# Nanobody edits against ribosomal silencing factor RsfS

The target, RsfS from Verrucomicrobiota: MRERFGVIEMCAHAASEKKAENLVLLDLRGISSWTDFFLIGSALSEPQLKAIASSIREQLRDRLQLQPLSVSGSPASQWIVIDYGGVVAHLFLKEKREFYAIENLWRDAPRLRGPWLDR

The starting nanobody, numbered sequentially along its chain: QLQLVESGGGLVQPGGSLRLSCEASGFTFSSYYMGWYRQAPGKQRELVAFIFTNGNTLYADSVKGRFTISRDNAKNTVYLQMNSLRPEDTAIYYCAAILLSFDGVYTYWGKGTPVTVSS

Modelled complex:
């Protein structure tokens, strides 16, 4: 179970542990050839944004032996993109998420549900 | 000084095509995410197409299959090829450049190029 959805589920779990808000997991398989999954989440502050991003990177490193292919942005940019290839995490300060509105371009994409939403 | 200059707008019949260009000066173009937004009178500005630094693209559902965003980093230019134009595509189209930096997020807007689709 964990192995089939290990990366996206671990990202969601790690983000939820740091109280990421409005977590959205998009299943893009069969819809986009660029990546298989998006995780989109919000933070209320730059320190929380840093904590979420660090939690994802540390847990994937420690539990799955995965490093990102790239990381763009910083807590100060208020939008961080962590690219694992088949999974891309977009982490925003809430206001920046609303301003750029990138997830609205896939409003109808299937959304993954899991225990991390019920925590 | 950082500048974005859009061109290629105009009046076109329904079903026609236009190619918008946005030329950037005064910055390292390859480090910026680029996007096309549009705003019709009395409406909020909306994202139409977006291209990341790695070449990945996103499109609004209303333009998928008709519009194509591309970038030429050697020419510091982003393009929007607009095919099968409809009256509802009438708007001022704005180019945006977004840099996610370690010390902030920097967003630059062009002045816009009008597109009118009318019989």
């Amino acid at each position: 179970m964990r192995e089939r959805f290990g990366v996206i589920e671990m990202c969601a779990h790690a983000a939820s542990e740091k109280k990421a808000e409005n977590l959205v997991l998009l299943d893009l398989r069969g819809i986009s050839s660029w990546t298989d999954f998006f995780l989109i989440g919000s933070a209320l502050s730059e320190p929380q944004l840093k904590a979420i991003a660090s939690s994802i990177r540390e847990q994937l490193r420690d539990r799955l032996q995965l490093q990102p292919l790239s990381v763009s942005g910083s807590p100060a940019s208020q939008w961080i993109v962590i690219d694992y290839g088949g999974v891309v995490a977009h982490l925003f300060l809430k206001e920046k998420r609303e301003f750029y509105a990138i997830e609205n371009l896939w409003r109808d994409a299937p959304r993954l549900r899991g225990p991390w939403l019920d925590r | 000084q950082l500048q974005l200059v859009e061109s290629g707008g105009g009046l076109v019949q329904p079903g026609g095509s236009l190619r918008l260009s946005c030329e950037a000066s005064g910055f390292t173009f390859s480090s910026y995410y680029m996007g096309w937004y549009r705003q019709a009178p009395g409406k909020q500005r909306e994202l139409v197409a977006f291209i990341f630094t790695n070449g990945n693209t996103l499109y609004a559902d209303s333009v998928k299959g008709r519009f194509t965003i591309s970038r030429d980093n050697a020419k510091n230019t982003v393009y929007l090829q607009m095919n099968s134009l409809r009256p509802e595509d009438t708007a001022i189209y704005y180019c945006a450049a977004i840099l996610l930096s370690f010390d902030g997020v920097y967003t630059y807007w062009g002045k816009g190029t009008p597109v009118t689709v009318s019989s």

All structures and outcomes here are computed, and none has been measured experimentally.

## Step 1: S101Q

Problem: What is S101Q, in the binder's CDR3, likely to do to binding?

Solution: Likely diminish it. Binder S101 makes a backbone hydrogen bond to target S74, and the variant cannot be placed reliably. Glutamine offers the same backbone, so this contact does not explain the loss. The starting design remains the baseline, the best design so far.

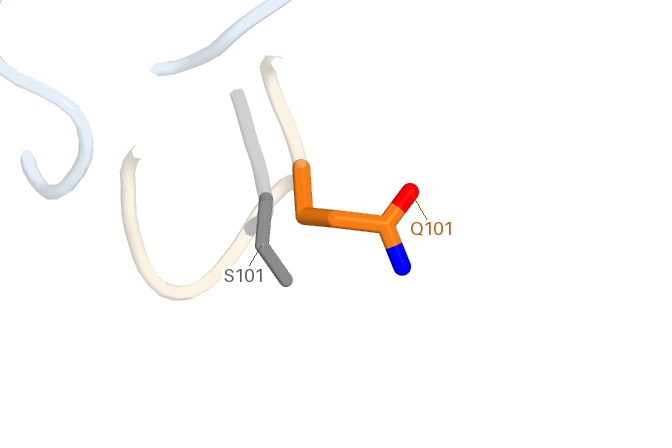
S101Q, with no target residue near enough to draw; close-ups show old side chains in gray, new ones in orange and target residues in blue. These views use one predicted model apiece and draw its polar contacts as dashes; some don't hold up in repeat predictions, and the text doesn't count them.

## Step 2: L58A

Problem: Is the CDR2 variant L58A predicted to bind less or more avidly than the baseline?

Solution: Far more avidly. Alanine keeps leucine's contacts with target L105 and W106, and its smaller size may let the surfaces settle together. Binder Y37 gains a hydrogen bond to the backbone of target Y100. Binder F50 trades target W79 for L105, while binder F52 trades target H90 for W106. L58A joins the baseline.

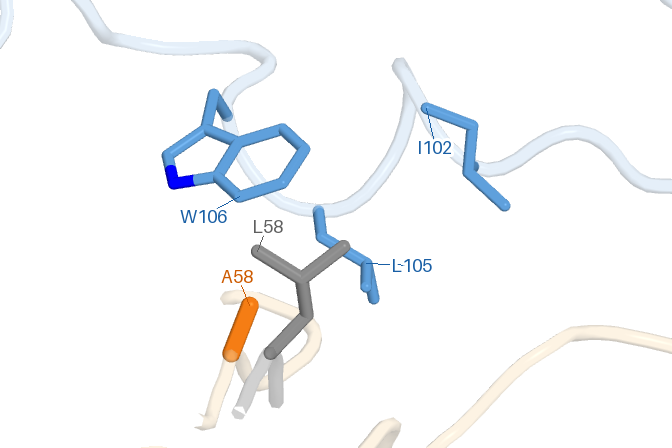
L58A beside target I102, L105 and W106.

## Step 3: F50Y

Problem: What is the expected binding outcome of F50Y in CDR2?

Solution: Probably much weaker binding. Binder F50 rests against I102 and L105 on a target helix. The variant has no dependable model, but tyrosine's hydroxyl may be costly to bury against these hydrophobic side chains. F50 stays.

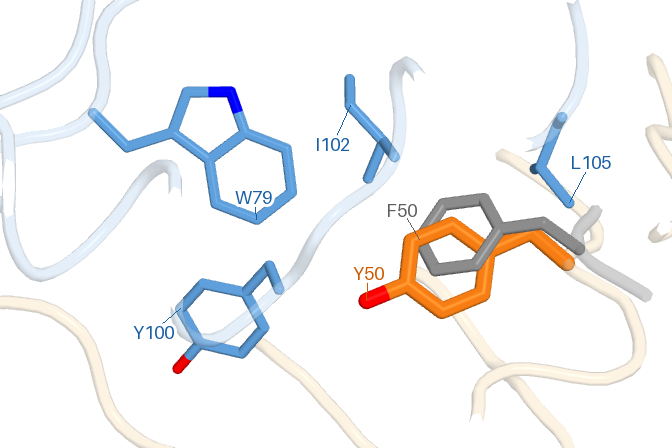
F50Y with target W79, Y100, I102 and L105.

## Step 4: I98Y

Problem: Would I98Y in CDR3 be a gain or a loss for binding?

Solution: A large predicted loss. Binder I98 nestles against target W79 and Y100. With tyrosine the binding arrangement becomes uncertain, perhaps because another ring cannot fit beside these aromatics. I98 stays.

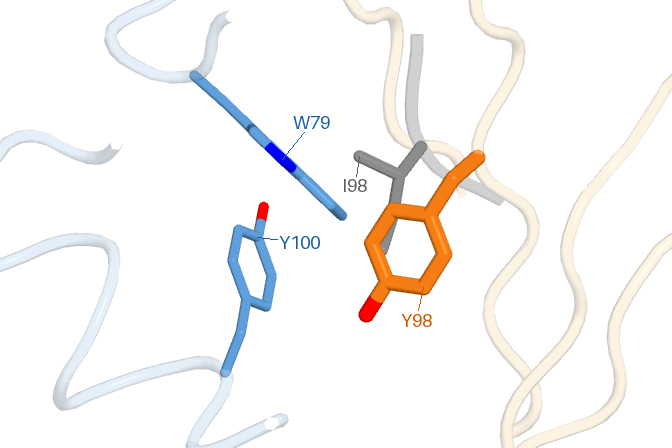
I98Y beside target W79 and Y100.

## Step 5: F52Y

Problem: How does F52Y in CDR2 affect recognition of the target?

Solution: Predicted recognition improves. Binder F52 contacts target W34 and W106. Tyrosine keeps W34 and exchanges W106 for H90 on a target strand, with which it also forms a hydrogen bond. The hydroxyl probably helps because it finds a polar partner. F52Y joins the baseline.

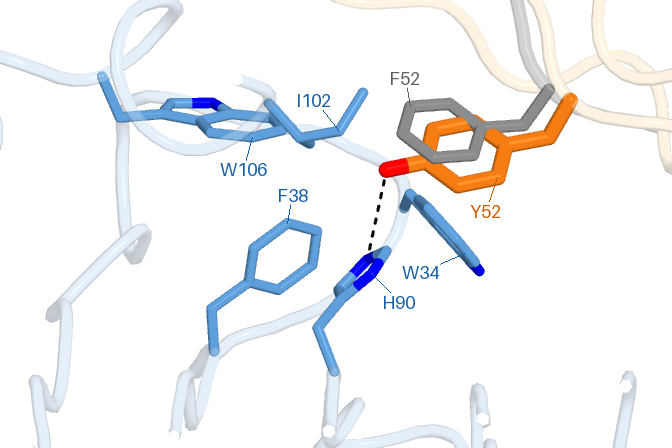
F52Y among target W34, F38, H90, I102 and W106.

## Step 6: L100N

Problem: What is L100N in CDR3 likely to do to binding?

Solution: Likely diminish it greatly. Binder L100 lies against target S72 and W79. Asparagine still touches W79 and hydrogen-bonds to its backbone and to target S77, but binder Y33 loses target V81 and binder I98 loses target W79. The new bonds apparently cannot repay the lost hydrophobic packing. L100 stays.

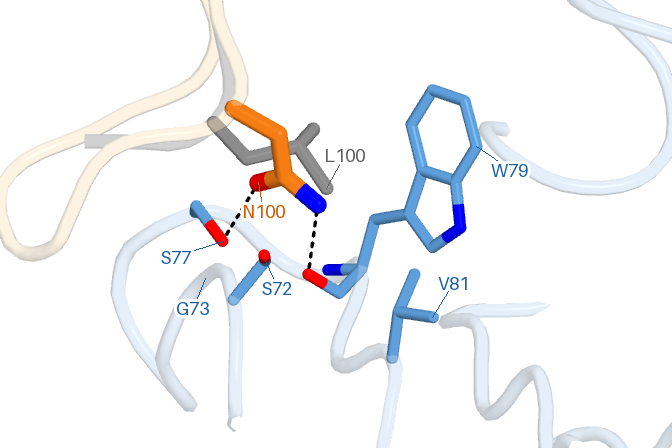
L100N with target S72, G73, S77, W79 and V81.

## Step 7: Y59F

Problem: Is the CDR2 variant Y59F predicted to bind less or more avidly than the baseline?

Solution: About equally avidly. Either ring only grazes target L105, so the hydroxyl seems to matter little. The baseline keeps Y59.

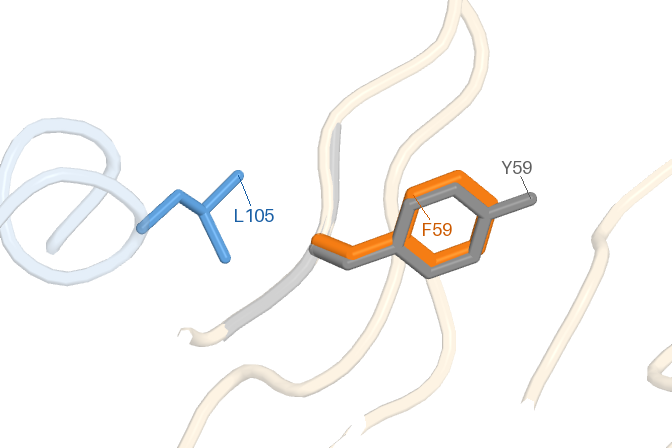
Y59F near target L105.

## Step 8: F102T

Problem: What is the expected binding outcome of F102T in CDR3?

Solution: Probably little change. Both residues hydrogen-bond to target S74 through the backbone, which suggests the ring is dispensable. Binder R45 loses its bond to the backbone of target F99 without evident cost. The baseline keeps F102.

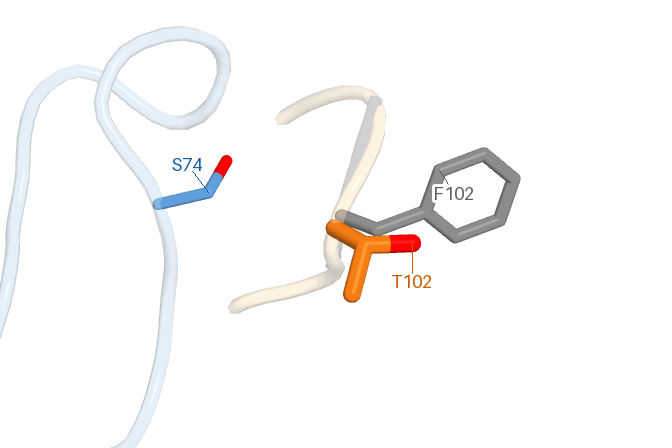
F102T near target S74.

## Step 9: I98D+V105G

Problem: Would I98D+V105G, both in CDR3, be a gain or a loss for binding?

Solution: A large predicted loss. Binder I98 contacts target W79 and Y100, while binder V105 contacts target S77, K96 and Y100. The variant yields no trustworthy complex. Burying aspartate's charge could hurt, as could losing valine's packing, but the effects cannot be separated. Neither edit is kept.

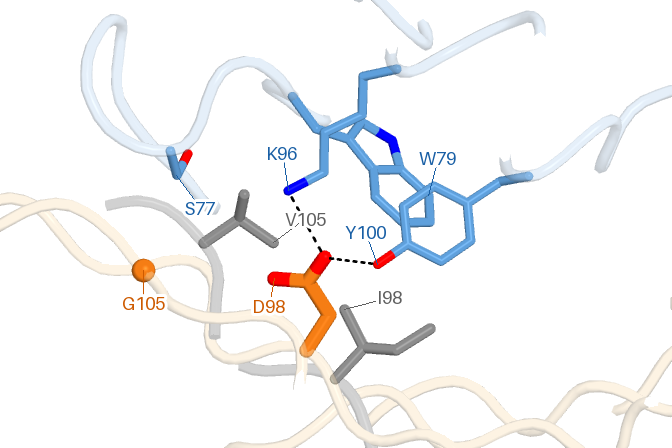
I98D+V105G with target S77, W79, K96 and Y100.

## Step 10: N56P+D103E

Problem: How does N56P+D103E, spanning CDR2 and CDR3, affect recognition?

Solution: Predicted recognition suffers. Proline keeps asparagine's contact with target W34. Binder D103 skims target S74 and A76, and glutamate skims only A76. Binder R45 loses its bond to target F99, though step 8 tolerates that. The contacts explain little; proline may strain CDR2, but neither edit is tested alone. Both are dropped.

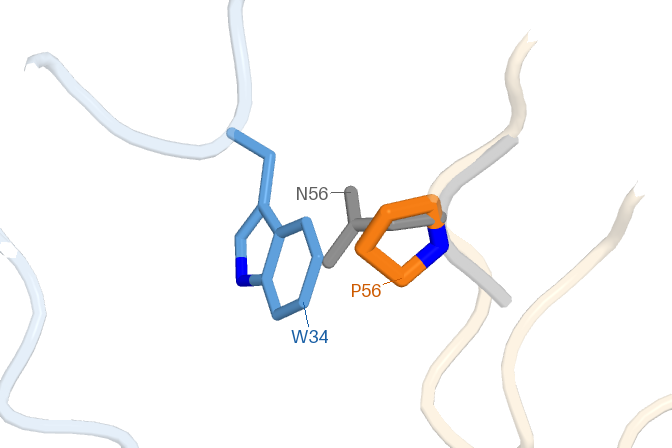
N56P beside target W34.

## Step 11: A58Y

Problem: What is A58Y in CDR2 likely to do to binding?

Solution: Likely weaken it sharply. Binder A58 sits against target L105 and W106, and tyrosine leaves the binder without a reliable placement. Since alanine also outperforms leucine, crowding is a plausible cause. A58 stays.

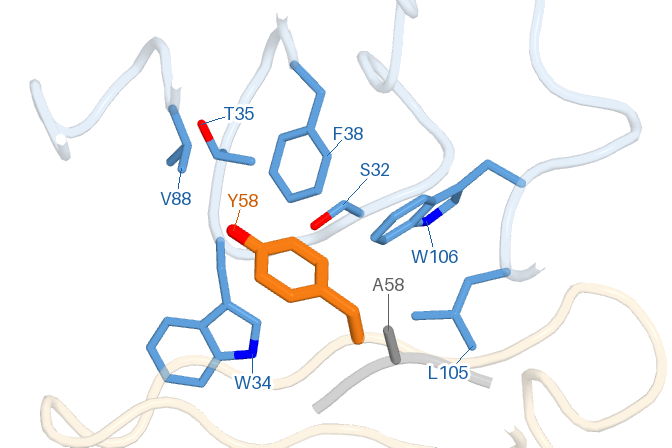
A58Y among target residues including W34, F38, L105 and W106.

## Step 12: A58W+T107E

Problem: Is A58W+T107E predicted to bind less or more avidly than the baseline?

Solution: Far less avidly, and the modelled arrangement is uncertain. Tryptophan may crowd target L105 and W106 where alanine fits. In CDR3, binder T107 touches and hydrogen-bonds to target Y100, a pairing that the longer, charged glutamate could disrupt. Either edit may be responsible, and neither is kept.

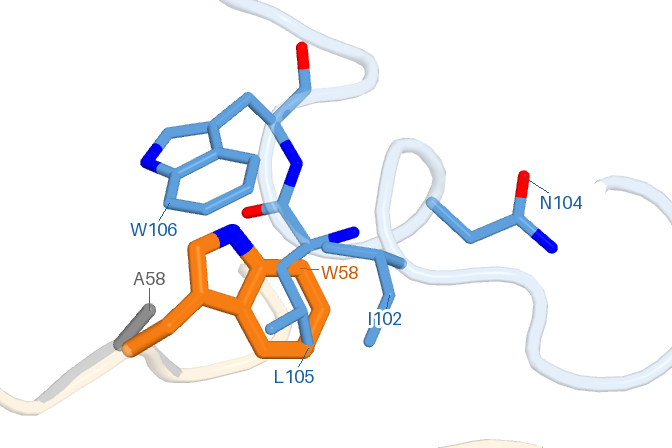
A58W laid onto the earlier design's pose, with target I102, N104, L105 and W106.

## Step 13: Y33F+N56Y

Problem: What is the expected binding outcome of Y33F+N56Y, in CDR1 and CDR2?

Solution: Probably improved binding. Binder F33 keeps tyrosine's hydrophobic contacts with target W79 and V81. Binder Y56 retains asparagine's contact with target W34 and also reaches target S32, forming a hydrogen bond. Shedding a hydroxyl near nonpolar residues and covering more of the target loop could each help, so neither edit gets sole credit. Both join the baseline.

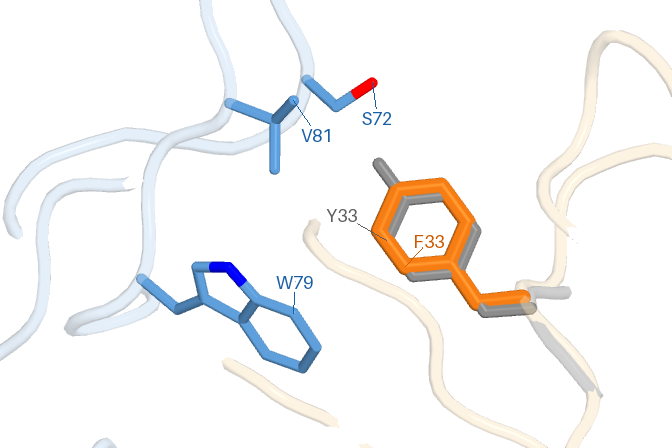
Y33F with target S72, W79 and V81.

## Step 14: S101Q

Problem: On the present baseline, would S101Q in CDR3 be a gain or a loss?

Solution: Neither, by prediction. Glutamine preserves serine's backbone hydrogen bond to target S74. The contrast with step 1 suggests that this edit's effect depends on the rest of the binder. S101 stays.

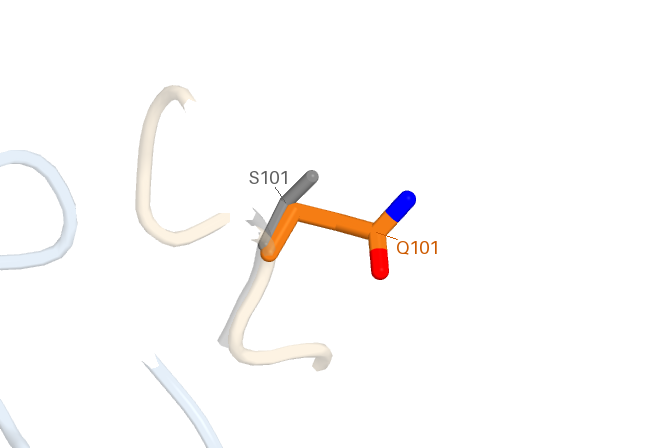
S101Q, with no target residue close enough to show.

## Step 15: F50I

Problem: How does F50I in CDR2 affect recognition?

Solution: Predicted recognition suffers. Phenylalanine spans target I102 and L105, whereas isoleucine reaches only L105. Binder F33 also loses target W79, and binder Y52 loses target W34. New hydrogen bonds from binder N54 and Y56 to target D83 apparently fail to offset the lost packing. F50 stays.

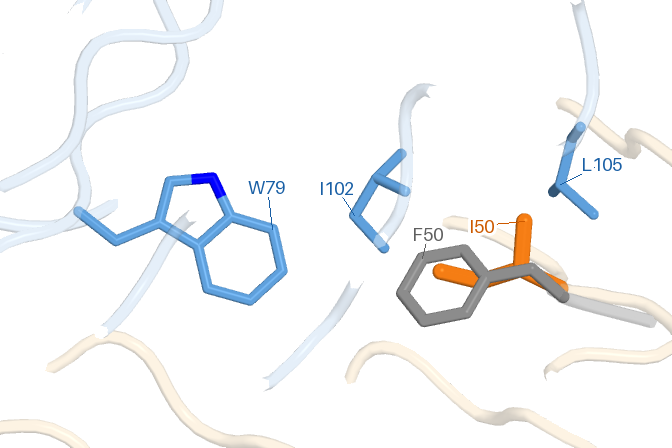
F50I with target W79, I102 and L105.

## Step 16: Y56F

Problem: What is Y56F in CDR2 likely to do to binding?

Solution: Likely very little. Phenylalanine gives up the contact and hydrogen bond with target S32, keeps target W34 and picks up target F38. The ring seems to matter more than the hydroxyl. The baseline keeps Y56.

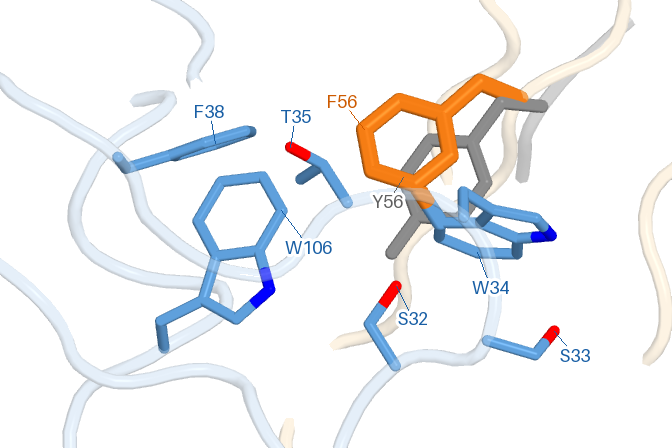
Y56F among target residues including S32, W34 and F38.

## What this target wants from a binder

The best design of the series carries Y33F+F52Y+N56Y+L58A. Its interface is modelled with confidence, and it is predicted to bind far better than the start.

Its sequence: QLQLVESGGGLVQPGGSLRLSCEASGFTFSSYFMGWYRQAPGKQRELVAFIYTNGYTAYADSVKGRFTISRDNAKNTVYLQMNSLRPEDTAIYYCAAILLSFDGVYTYWGKGTPVTVSS

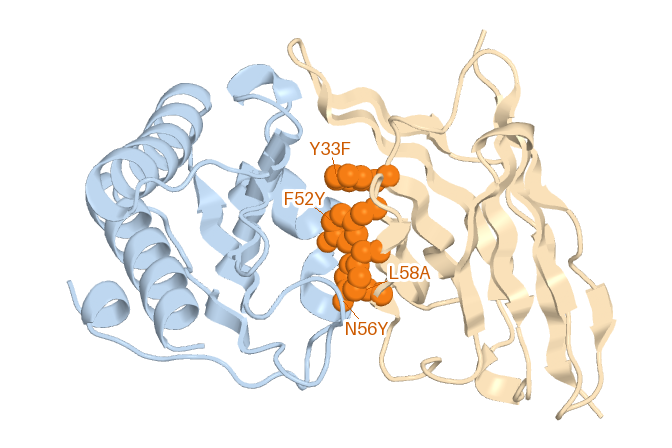
The whole final complex, with the target pale blue, the binder pale orange and side chains that differ from the start as orange spheres.

The predictions favor closely fitted hydrophobic side chains. Around target I102, L105 and W106, they prefer phenylalanine at binder position 50 and a small alanine at 58. Around target W79, V81 and Y100, they favor binder I98 and L100, alongside an aromatic ring at 33. Binder V105 and T107 and framework residues Y37, R45, L47 and W109 add further contacts, though none is tested alone.

Near target W34, the favored binder has tyrosine at 52, bonding to target H90, and either tyrosine or phenylalanine at 56. Binder positions 59 and 102 appear tolerant, while tolerance at 101 depends on context.

The predictions argue against bulk at binder position 58, tyrosine at 50 or 98, and trading hydrophobic packing for hydrogen bonds through edits at 50 or 100.